Antibody Fv designs against a Mucilaginibacter CDGSH iron-sulfur domain-containing protein

The target was the Mucilaginibacter CDGSH iron-sulfur domain-containing protein, with this sequence: MEKTKLTINNNGSVKVEGDFEIVDAQGNVYGLQGRTVLSICRCGLSANKPFCDGSHKGHFEHDAIAFDLPPKKV

The starting Fv, numbered sequentially along each chain, was: VH: QVHLQQSGAELMKPGASVKISCKATGYTFIDDSIEWVKQRPGHGLEWLGEILPQFGLTHYNEKFKGKATFTTDTSSNTAYMQLSSLTSEDSAVYYCSRSDDEVPLQYWGQGTSVTVSS VL: DIVMTQATPSIPVTPGESVSISCRSNKSLLNPYGNIILYWFLQRPGQSPRLLIFRASKRASGVPDRFSGSGSGTAFTLRISRVEAADVGIYFCLQNIEHPYTFGAGTKLELK

In silico complex, binder last:
């Protein structure tokens, strides 16, 4: 089974590709209307949260370079 | 290669509406925004607004709200701009441009001339 | 709306000269990260605008290094070293820090 892929865009959103659900804090499912690719806001400025609306442009900066998280606690 | 191909020149009568197309190739259409820009001789460049194809979200320059309407057809990778209630002030060249998160406004269509006759 | 001012409408040049084109804003174009959200475009006769410089000083792909940009939060300069005949056209600045995005009126670079 292929993993759902999340790409952290420089200065931008998280692109989500694959077979996934998005739920709110009460467990209700967002209607994705058959989308298997979409973008999640990272900037906090979107008027369409949690989804990207382009408000990050010119206002949000991050140069995303992958790194290893600390080991899990045993 | 990124390419934006716009529809051809339009000669229109006052009060009519016109729809301009912008077909995108060479990138993933839903990932980036399409900007629309108006150019009249003597009036420079004016930003009309943008559309984000992923959700069809729009941001209009308030000056052109109600005049311009942006849509997309993601199955054909095409953005559209409709101009309504045409007047002589709408006579201009209209451009579409693609913006991504790192280098906005890098790729431009060839422009579409709209002429509104009296 | 942010007003972008290019006070000089035209600059006559001889090929081989160096020139500077100025742009000013009535509001700071600095974002929270200290970057200047200003763009420079060239429009040659009969052509679409071409992006030259983004974020005040970064050259777009394929733009020769004789083009350079600099500025503060409200005053900006595009410098062209060793002007070539192909550099003739109208140069526009654009701010992208807040909607609506706004352009300067343009500065025409023309041969003497």
């Amino acid at each position: 089974m292929e993993k759902t892929k999340l790409t952290i865009n420089n200065n931008g959103s998280v692109k989500v590709e694959g077979d996934f659900e998005i739920v709110d804090a009460q467990g209700n499912v967002y209607g994705l209307q058959g989308r298997t690719v979409l973008s999640i806001c990272r900037c906090g400025l979107s008027a369409n949260k949690p989804f990207c609306d382009g408000s990050h442009k010119g206002h949000f900066e991050h140069d995303a370079i992958a790194f290893d998280l600390p080991p899990k606690k045993v | 290669q990124v390419h934006l191909q716009q529809s051809g020149a339009e000669l229109m009568k006052p009060g009519a509406s016109v729809k301009i197309s912008c077909k995108a190739t060479g990138y993933t259409f839903i990932d980036d925004s399409i900007e629309w820009v108006k150019q009249r001789p003597g009036h420079g460049l004016e930003w009309l607004g943008e559309i984000l194809p992923q959700f069809g979200l729009t941001h209009y320059n308030e000056k052109f709200k109600g005049k311009a309407t942006f849509t997309t057809d993601t199955s054909s990778n095409t953005a559209y701009m409709q101009l309504s209630s045409l007047t002589s002030e709408d006579s201009a060249v209209y451009y579409c441009s693609r913006s991504d998160d790192e280098v906005p406004l890098q790729y431009w269509g060839q422009g579409t001339s709209v002429t509104v006759s009296s | 709306d942010i007003v972008m001012t290019q006070a000089t409408p035209s600059i006559p040049v001889t090929p081989g000269e160096s020139v500077s084109i100025s742009c000013r804003s009535n509001k700071s174009l600095l974002n929270p990260y200290g970057n200047i959200i200003l763009y420079w475009f060239l429009q040659r006769p009969g052509q679409s605008p071409r992006l030259l410089i983004f974020r005040a000083s970064k050259r777009a792909s394929g733009v020769p290094d004789r083009f350079s940009g600099s500025g503060s939060g409200t005053a900006f300069t595009l410098r062209i070293s060793r002007v070539e005949a192909a550099d003739v056209g109208i140069y526009f600045c654009l701010q992208n820090i807040e909607h609506p995005y706004t352009f300067g009126a343009g500065t025409k670079l023309e041969l003497k």

Every structure and binding outcome here was computed, and none was measured.

The first mutant combined heavy-chain S33K and L57M with light-chain P32D. Ser33 had hydrogen-bonded to target Lys57, Leu57 had rested against target Asn48 and Asp53, and Pro32 had grazed target His59. The swaps were predicted to impair binding. No reliable pose emerged, though a lysine facing target Lys57 could plausibly have been repelled.

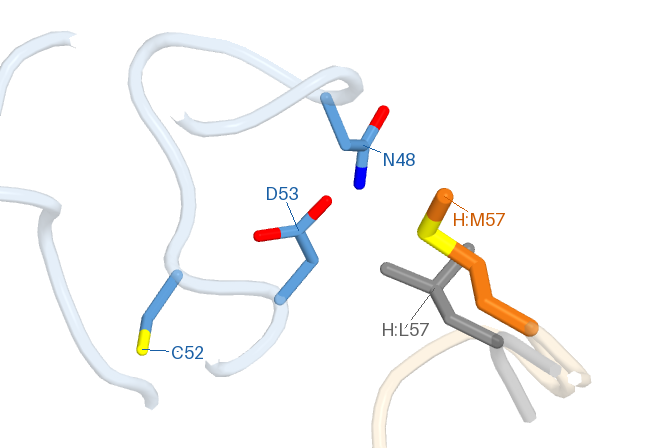
Heavy-chain L57M near target Asn48, Cys52 and Asp53, with the old side chain gray, the new one orange and target residues blue. The close-ups each come from a single predicted structure, whose polar contacts are dashed; some don't hold up in repeat predictions, and the text doesn't count them.

Heavy-chain G56E and light-chain N35L replaced a glycine with no steady contact and an asparagine hydrogen-bonded to target Glu61. The pair was predicted to be harmless but no better, and the parent stayed. Glu56 formed a salt bridge with target Arg35, and Leu35 lay against target His59 and Glu61. However, the pose shifted and lost bonds to target Lys15 and Lys57, perhaps cancelling the gains.

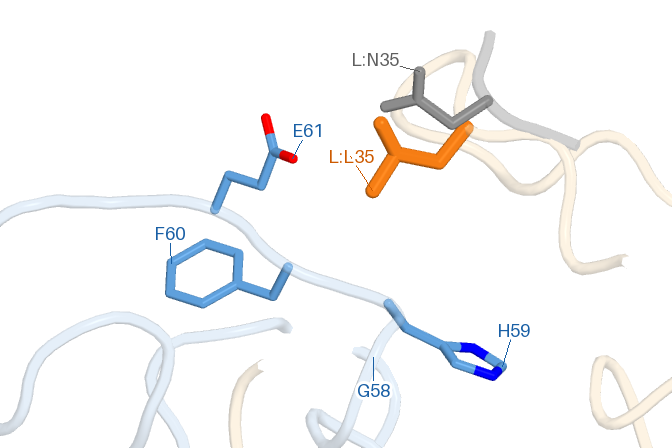
Light-chain N35L beside target Gly58 to Glu61, with the old binder overlaid on the new pose.

Heavy-chain H59T came with light-chain N35H and I37N. The old residues had, respectively, brushed target Asp53, bonded to target Glu61 and covered target Gly58. This mutant was predicted to be harmful, and without a dependable pose the cause stayed unclear.

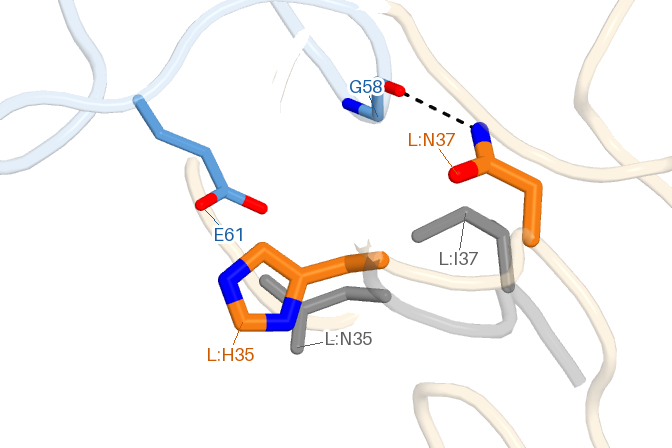
Light-chain N35H and I37N near target Gly58 and Glu61.

The next mutant carried heavy-chain Q54L, F55E and D101N. Gln54 had hydrogen-bonded to target Arg35 and Ser39, Phe55 had leaned on target Arg35 and Phe51, and Asp101 had bonded to target His56. Predicted to improve binding, it became the parent. Leu54 spread across target Lys15, Val37, Leu38 and Ser39, a strand surface that probably suited a nonpolar side chain. Glu55 took up hydrogen bonding to target Ser39. Asn101 kept target His56, packed against Asn11 and Gly12, and bonded to the target backbone at Asn10 and Gly58. No single swap could be credited.

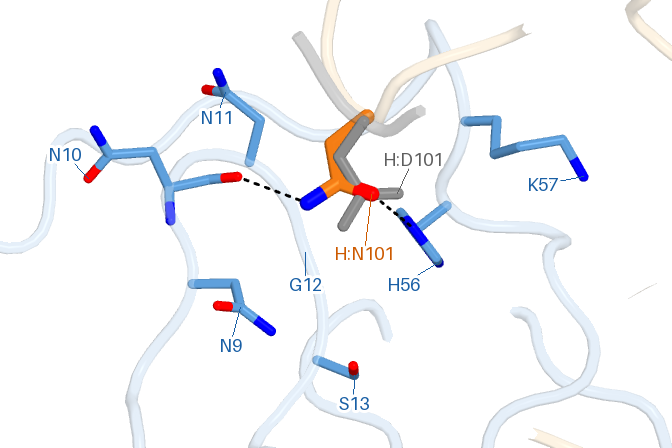
Heavy-chain D101N among target Asn9 to Ser13, His56 and Lys57.

Heavy-chain P104V was paired with light-chain N35L. Pro104 had sat against target Lys57 and Gly58, while Asn35 now bonded to the backbone of target His59. Both swaps were carried forward, being predicted to be helpful together. Val104 stayed on target Lys57, Leu35 packed against target His59 and Glu61, and light-chain Asn96 gained a bond to the target Lys57 backbone. This loop may have fitted more snugly, although N35L had brought no net gain in its earlier pairing.

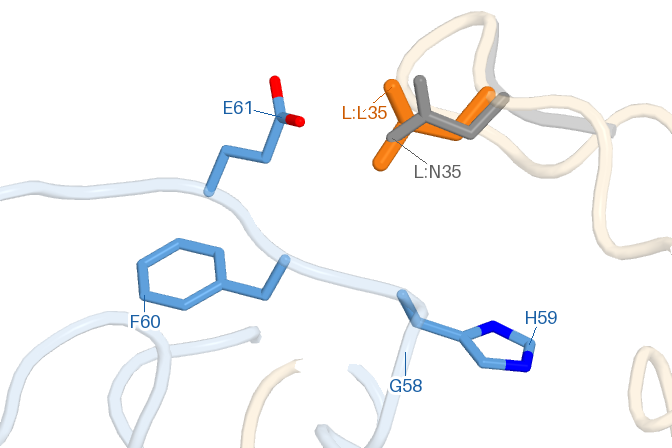
Light-chain N35L beside target Gly58, His59, Phe60 and Glu61.

Heavy-chain D31S, L57W and V104Y altered a salt bridge to target Lys15 and packing against target Asp53 and Lys57, respectively. They were predicted to impair binding severely. Trp57 added contacts with target Asn48 and Cys52, but Ser31 and Tyr104 held nothing steadily, and heavy-chain Glu50 lost its salt bridge to target Lys57. Loosening the hold on both lysines probably outweighed the tryptophan's reach.

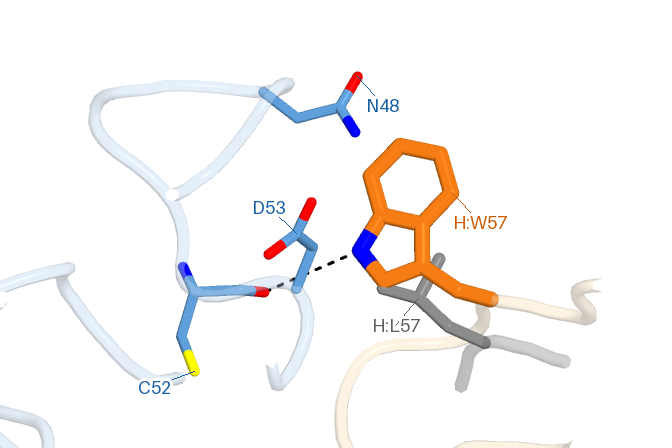
Heavy-chain L57W near target Asn48, Cys52 and Asp53.

Heavy-chain E55F and N101S were tried with light-chain N31D. Glu55 had bonded to target Ser39, Asn101 to target Asn10, His56 and Gly58, and Asn31 to the target His59 backbone. The combination was predicted to be very harmful. No trustworthy pose was found, so disrupted hydrogen bonding remained only a guess at the cause.

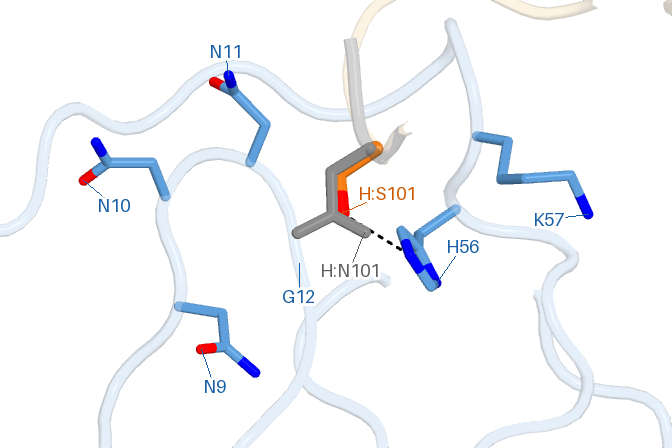
Heavy-chain N101S near target Asn9 to Gly12, His56 and Lys57.

Another mutant joined heavy-chain E55D and L57V to light-chain I97Y. Glu55 had touched target Ser39 and Cys52, Leu57 had met target Asp53, and Ile97 had skimmed target His59. The swaps were predicted to impair binding greatly. Asp55 only grazed target Arg35, Val57 lost steady contact, and Tyr97 added little. The shorter heavy-chain side chains apparently could not reach their partners.

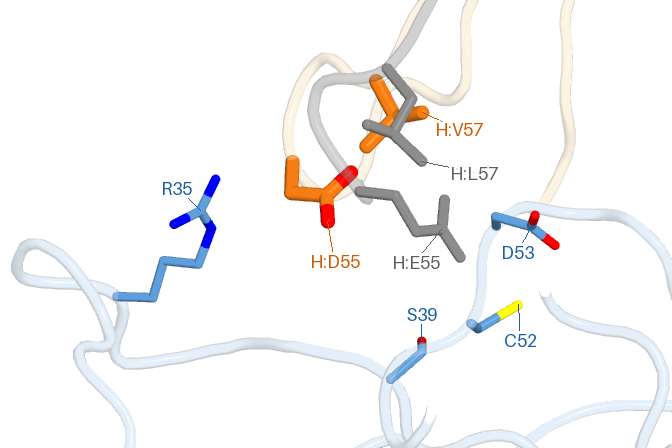
Heavy-chain E55D and L57V with target Arg35, Ser39, Cys52 and Asp53.

Light-chain L35D and K58M changed a leucine lying on target His59 and Glu61 and a lysine salt-bridged to that glutamate. The pair was predicted to be harmful. Asp35 put negative charge beside target Glu61, while Met58 made no lasting contact, so attraction had likely given way to repulsion.

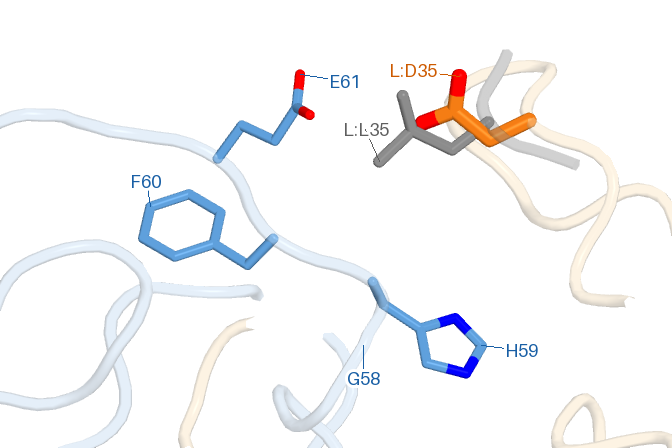
Light-chain L35D beside target Gly58 to Glu61.

Heavy-chain L57I accompanied light-chain P32A and Y33W. Leu57 had contacted target Asp53, Pro32 had brushed target Leu45, and Tyr33 had packed against target Phe60 while bonding to the target Cys43 backbone. These swaps were predicted to impair binding. Ile57 and Trp33 kept the packing, but Ala32 lost touch and the Cys43 bond disappeared, possibly for want of the tyrosine hydroxyl.

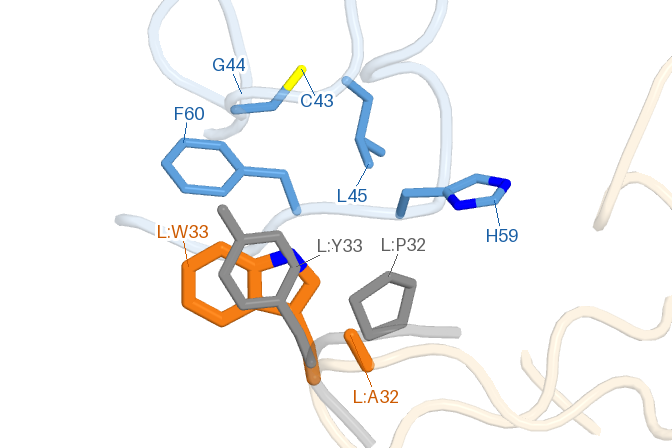
Light-chain Y33W and P32A near target Cys43, Gly44, Leu45, His59 and Phe60.

Heavy-chain S99Q and D100W replaced a serine packed against target Lys57 and an aspartate that scarcely reached it. The mutant was predicted to be severely harmful. It gave no convincing pose, and the larger side chains may have crowded the space around that lysine.

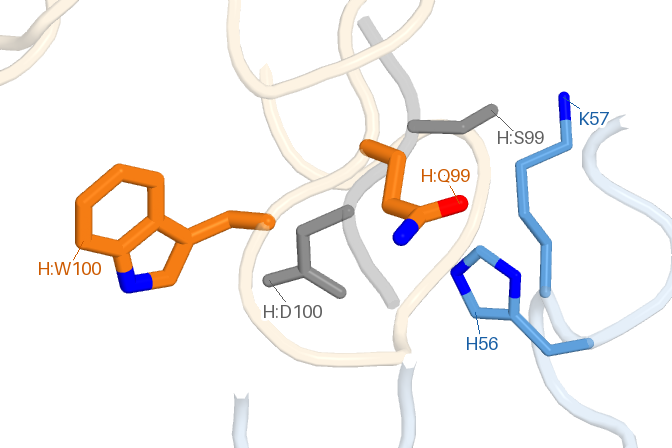
Heavy-chain S99Q and D100W near target His56 and Lys57.

Heavy-chain G56E and N101D were combined with light-chain I97M. Gly56 had lacked a partner, Asn101 had bonded to target Asn10, His56 and Gly58, and Ile97 had grazed target His59. Predicted to leave binding about unchanged, the mutant was set aside. Glu56 paired with target Arg35, and Met97 remained peripheral. Asp101 kept most contacts but, lacking an amide donor, lost the target Asn10 backbone bond, which perhaps offset the salt bridge.

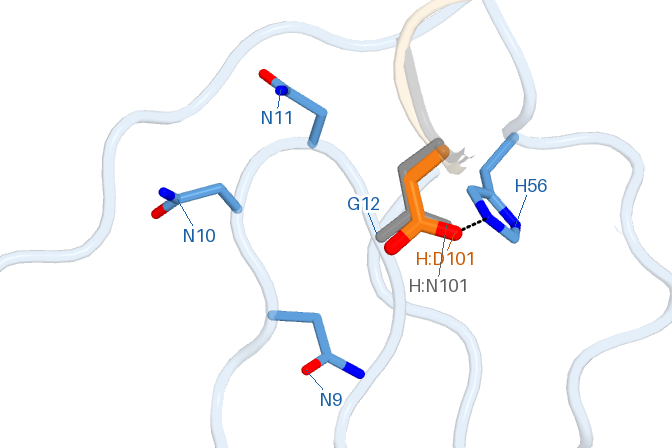
Heavy-chain N101D near target Asn9 to Gly12 and His56.

Heavy-chain P53I and E102K changed a proline with no steady contact and a glutamate at the fringe of target Asn11 and Gly58. They were predicted to be harmless, without displacing the parent. Ile53 found no partner and Lys102 barely reached target Glu61, suggesting that neither position contributed much.

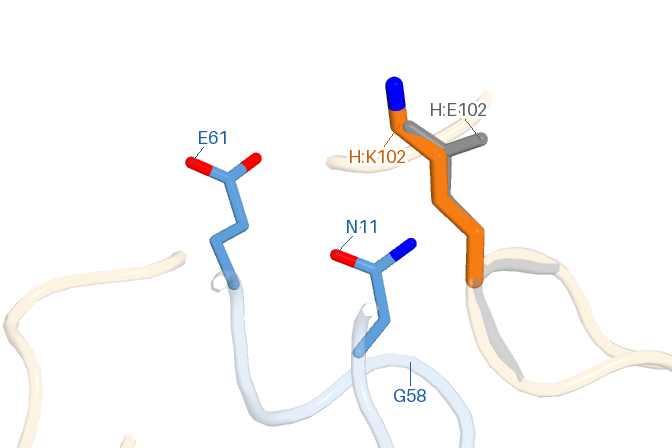
Heavy-chain E102K near target Asn11, Gly58 and Glu61.

Heavy-chain D31E and L57Y involved the salt bridge to target Lys15 and the packing against target Asp53. Together they were predicted to impair binding. Both interactions survived and Tyr57 added a hydrogen bond to target Asn48, while heavy-chain Leu54 slipped off target Leu38. The contacts did not clearly explain the decline.

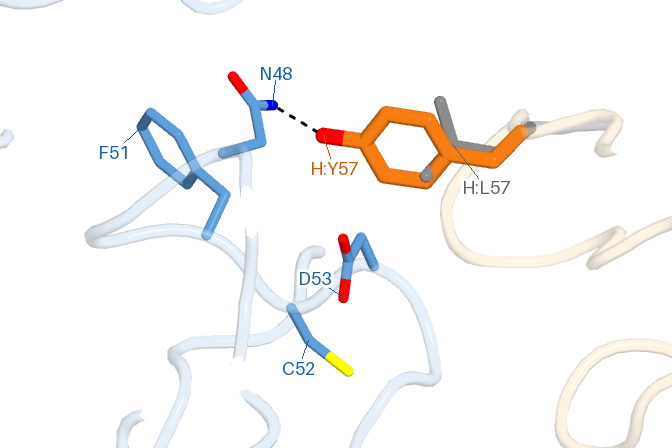
Heavy-chain L57Y with target Asn48, Phe51, Cys52 and Asp53.

Heavy-chain G56E and light-chain I97M returned, now with light-chain I37P. Gly56 had touched nothing steadily, Ile37 had packed against target His59, and Ile97 had only skimmed it. This mutant was predicted to improve binding and became the parent. Glu56 again bridged to target Arg35, this time with heavy-chain Asn101 retained. Pro37 and Met97 hardly touched the target, but light-chain Leu35 gained target Phe60 and light-chain Asn31 added a bond to target His59. Proline may have helped shape that light-chain loop, though it was never tested alone.

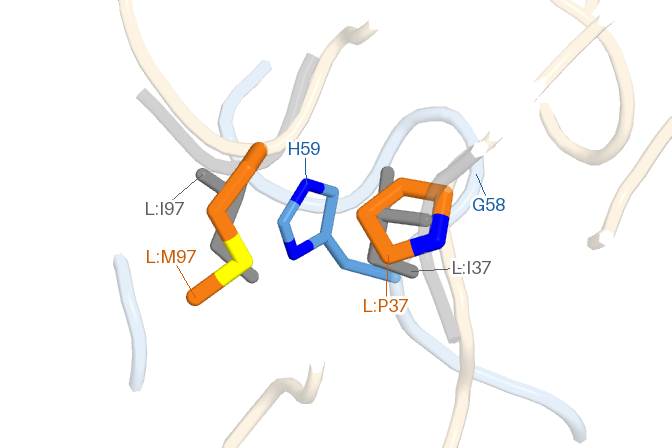
Light-chain I37P and I97M near target Gly58 and His59.

Heavy-chain D31E and L57I were joined by light-chain N31Y. Asp31 had paired with target Lys15, Leu57 had met target Asp53, and Asn31 had bonded to the backbone and side chain of target His59. The set was predicted to be very harmful. Glu31 and Ile57 kept their partners, but Tyr31 merely packed against target Leu45 and His59. Neighbouring light-chain Tyr33 lost target Cys43 and Leu45, suggesting that the new ring had displaced it.

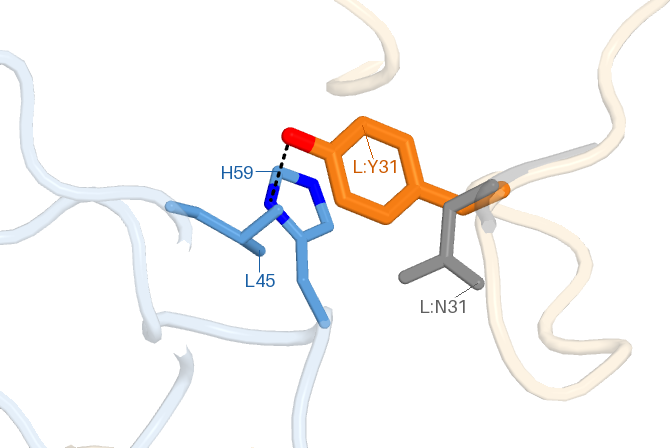
Light-chain N31Y beside target Leu45 and His59.

Heavy-chain N101S was paired with light-chain Y33I. Asn101 had engaged target Asn10 to Gly12, His56 and Gly58, while Tyr33 had held target Cys43 and Leu45. The swaps were predicted to impair binding. Ser101 gave up target Asn10 and Gly12, and Ile33 touched only target Phe60. Each had lost a hydrogen bond to the target backbone, a likely cost.

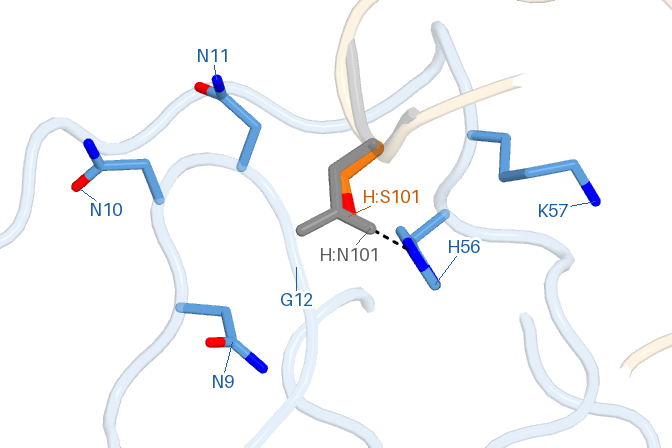
Heavy-chain N101S among target Asn9 to Gly12, His56 and Lys57.

The best design carried heavy-chain Q54L, F55E, G56E, D101N and P104V with light-chain N35L, I37P and I97M. It was predicted to bind far better than the starting Fv, with moderate confidence in the modelled interface.

Its sequence was: VH: QVHLQQSGAELMKPGASVKISCKATGYTFIDDSIEWVKQRPGHGLEWLGEILPLEELTHYNEKFKGKATFTTDTSSNTAYMQLSSLTSEDSAVYYCSRSDNEVVLQYWGQGTSVTVSS VL: DIVMTQATPSIPVTPGESVSISCRSNKSLLNPYGLIPLYWFLQRPGQSPRLLIFRASKRASGVPDRFSGSGSGTAFTLRISRVEAADVGIYFCLQNMEHPYTFGAGTKLELK

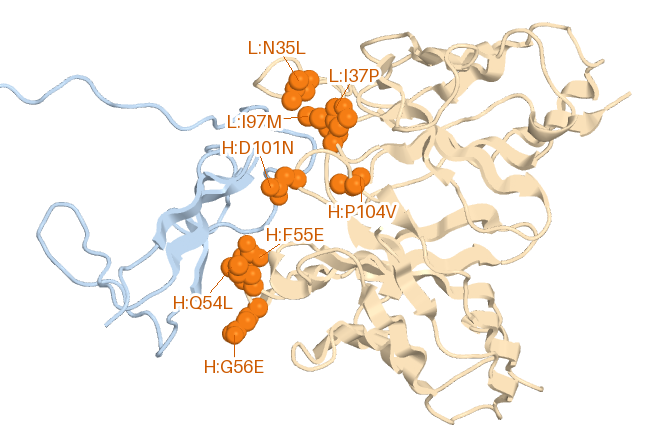
The final complex, with the target pale blue, the binder pale orange and side chains that differ from the start as orange spheres.

Because swaps were always combined, the preferences at single positions remained inferences. On the heavy chain, the predictions favored acids facing the target's basic residues: Asp31 for Lys15, Glu50 for Lys57 and Glu56 for Arg35. They also favored nonpolar Leu54 on the target strands, Glu55 long enough to reach target Ser39, and Asn101 bonding to target Asn10, His56 and Gly58. Compact heavy-chain Ser33, Ser99 and Val104 suited the space around target Lys57, and every mutant that replaced heavy-chain Leu57 fared worse.

On the light chain, the predictions favored Asn31 bonding to target His59, Tyr33 reaching the target Cys43 backbone, nonpolar Leu35 over target His59 to Glu61, and Arg55 pairing with that glutamate, with Pro37 a possible support. They argued against bulk or positive charge near target Lys57, an acid at light-chain position 35, shorter side chains at heavy-chain positions 55 and 101, and trading hydrogen bonds to the target backbone for packing alone.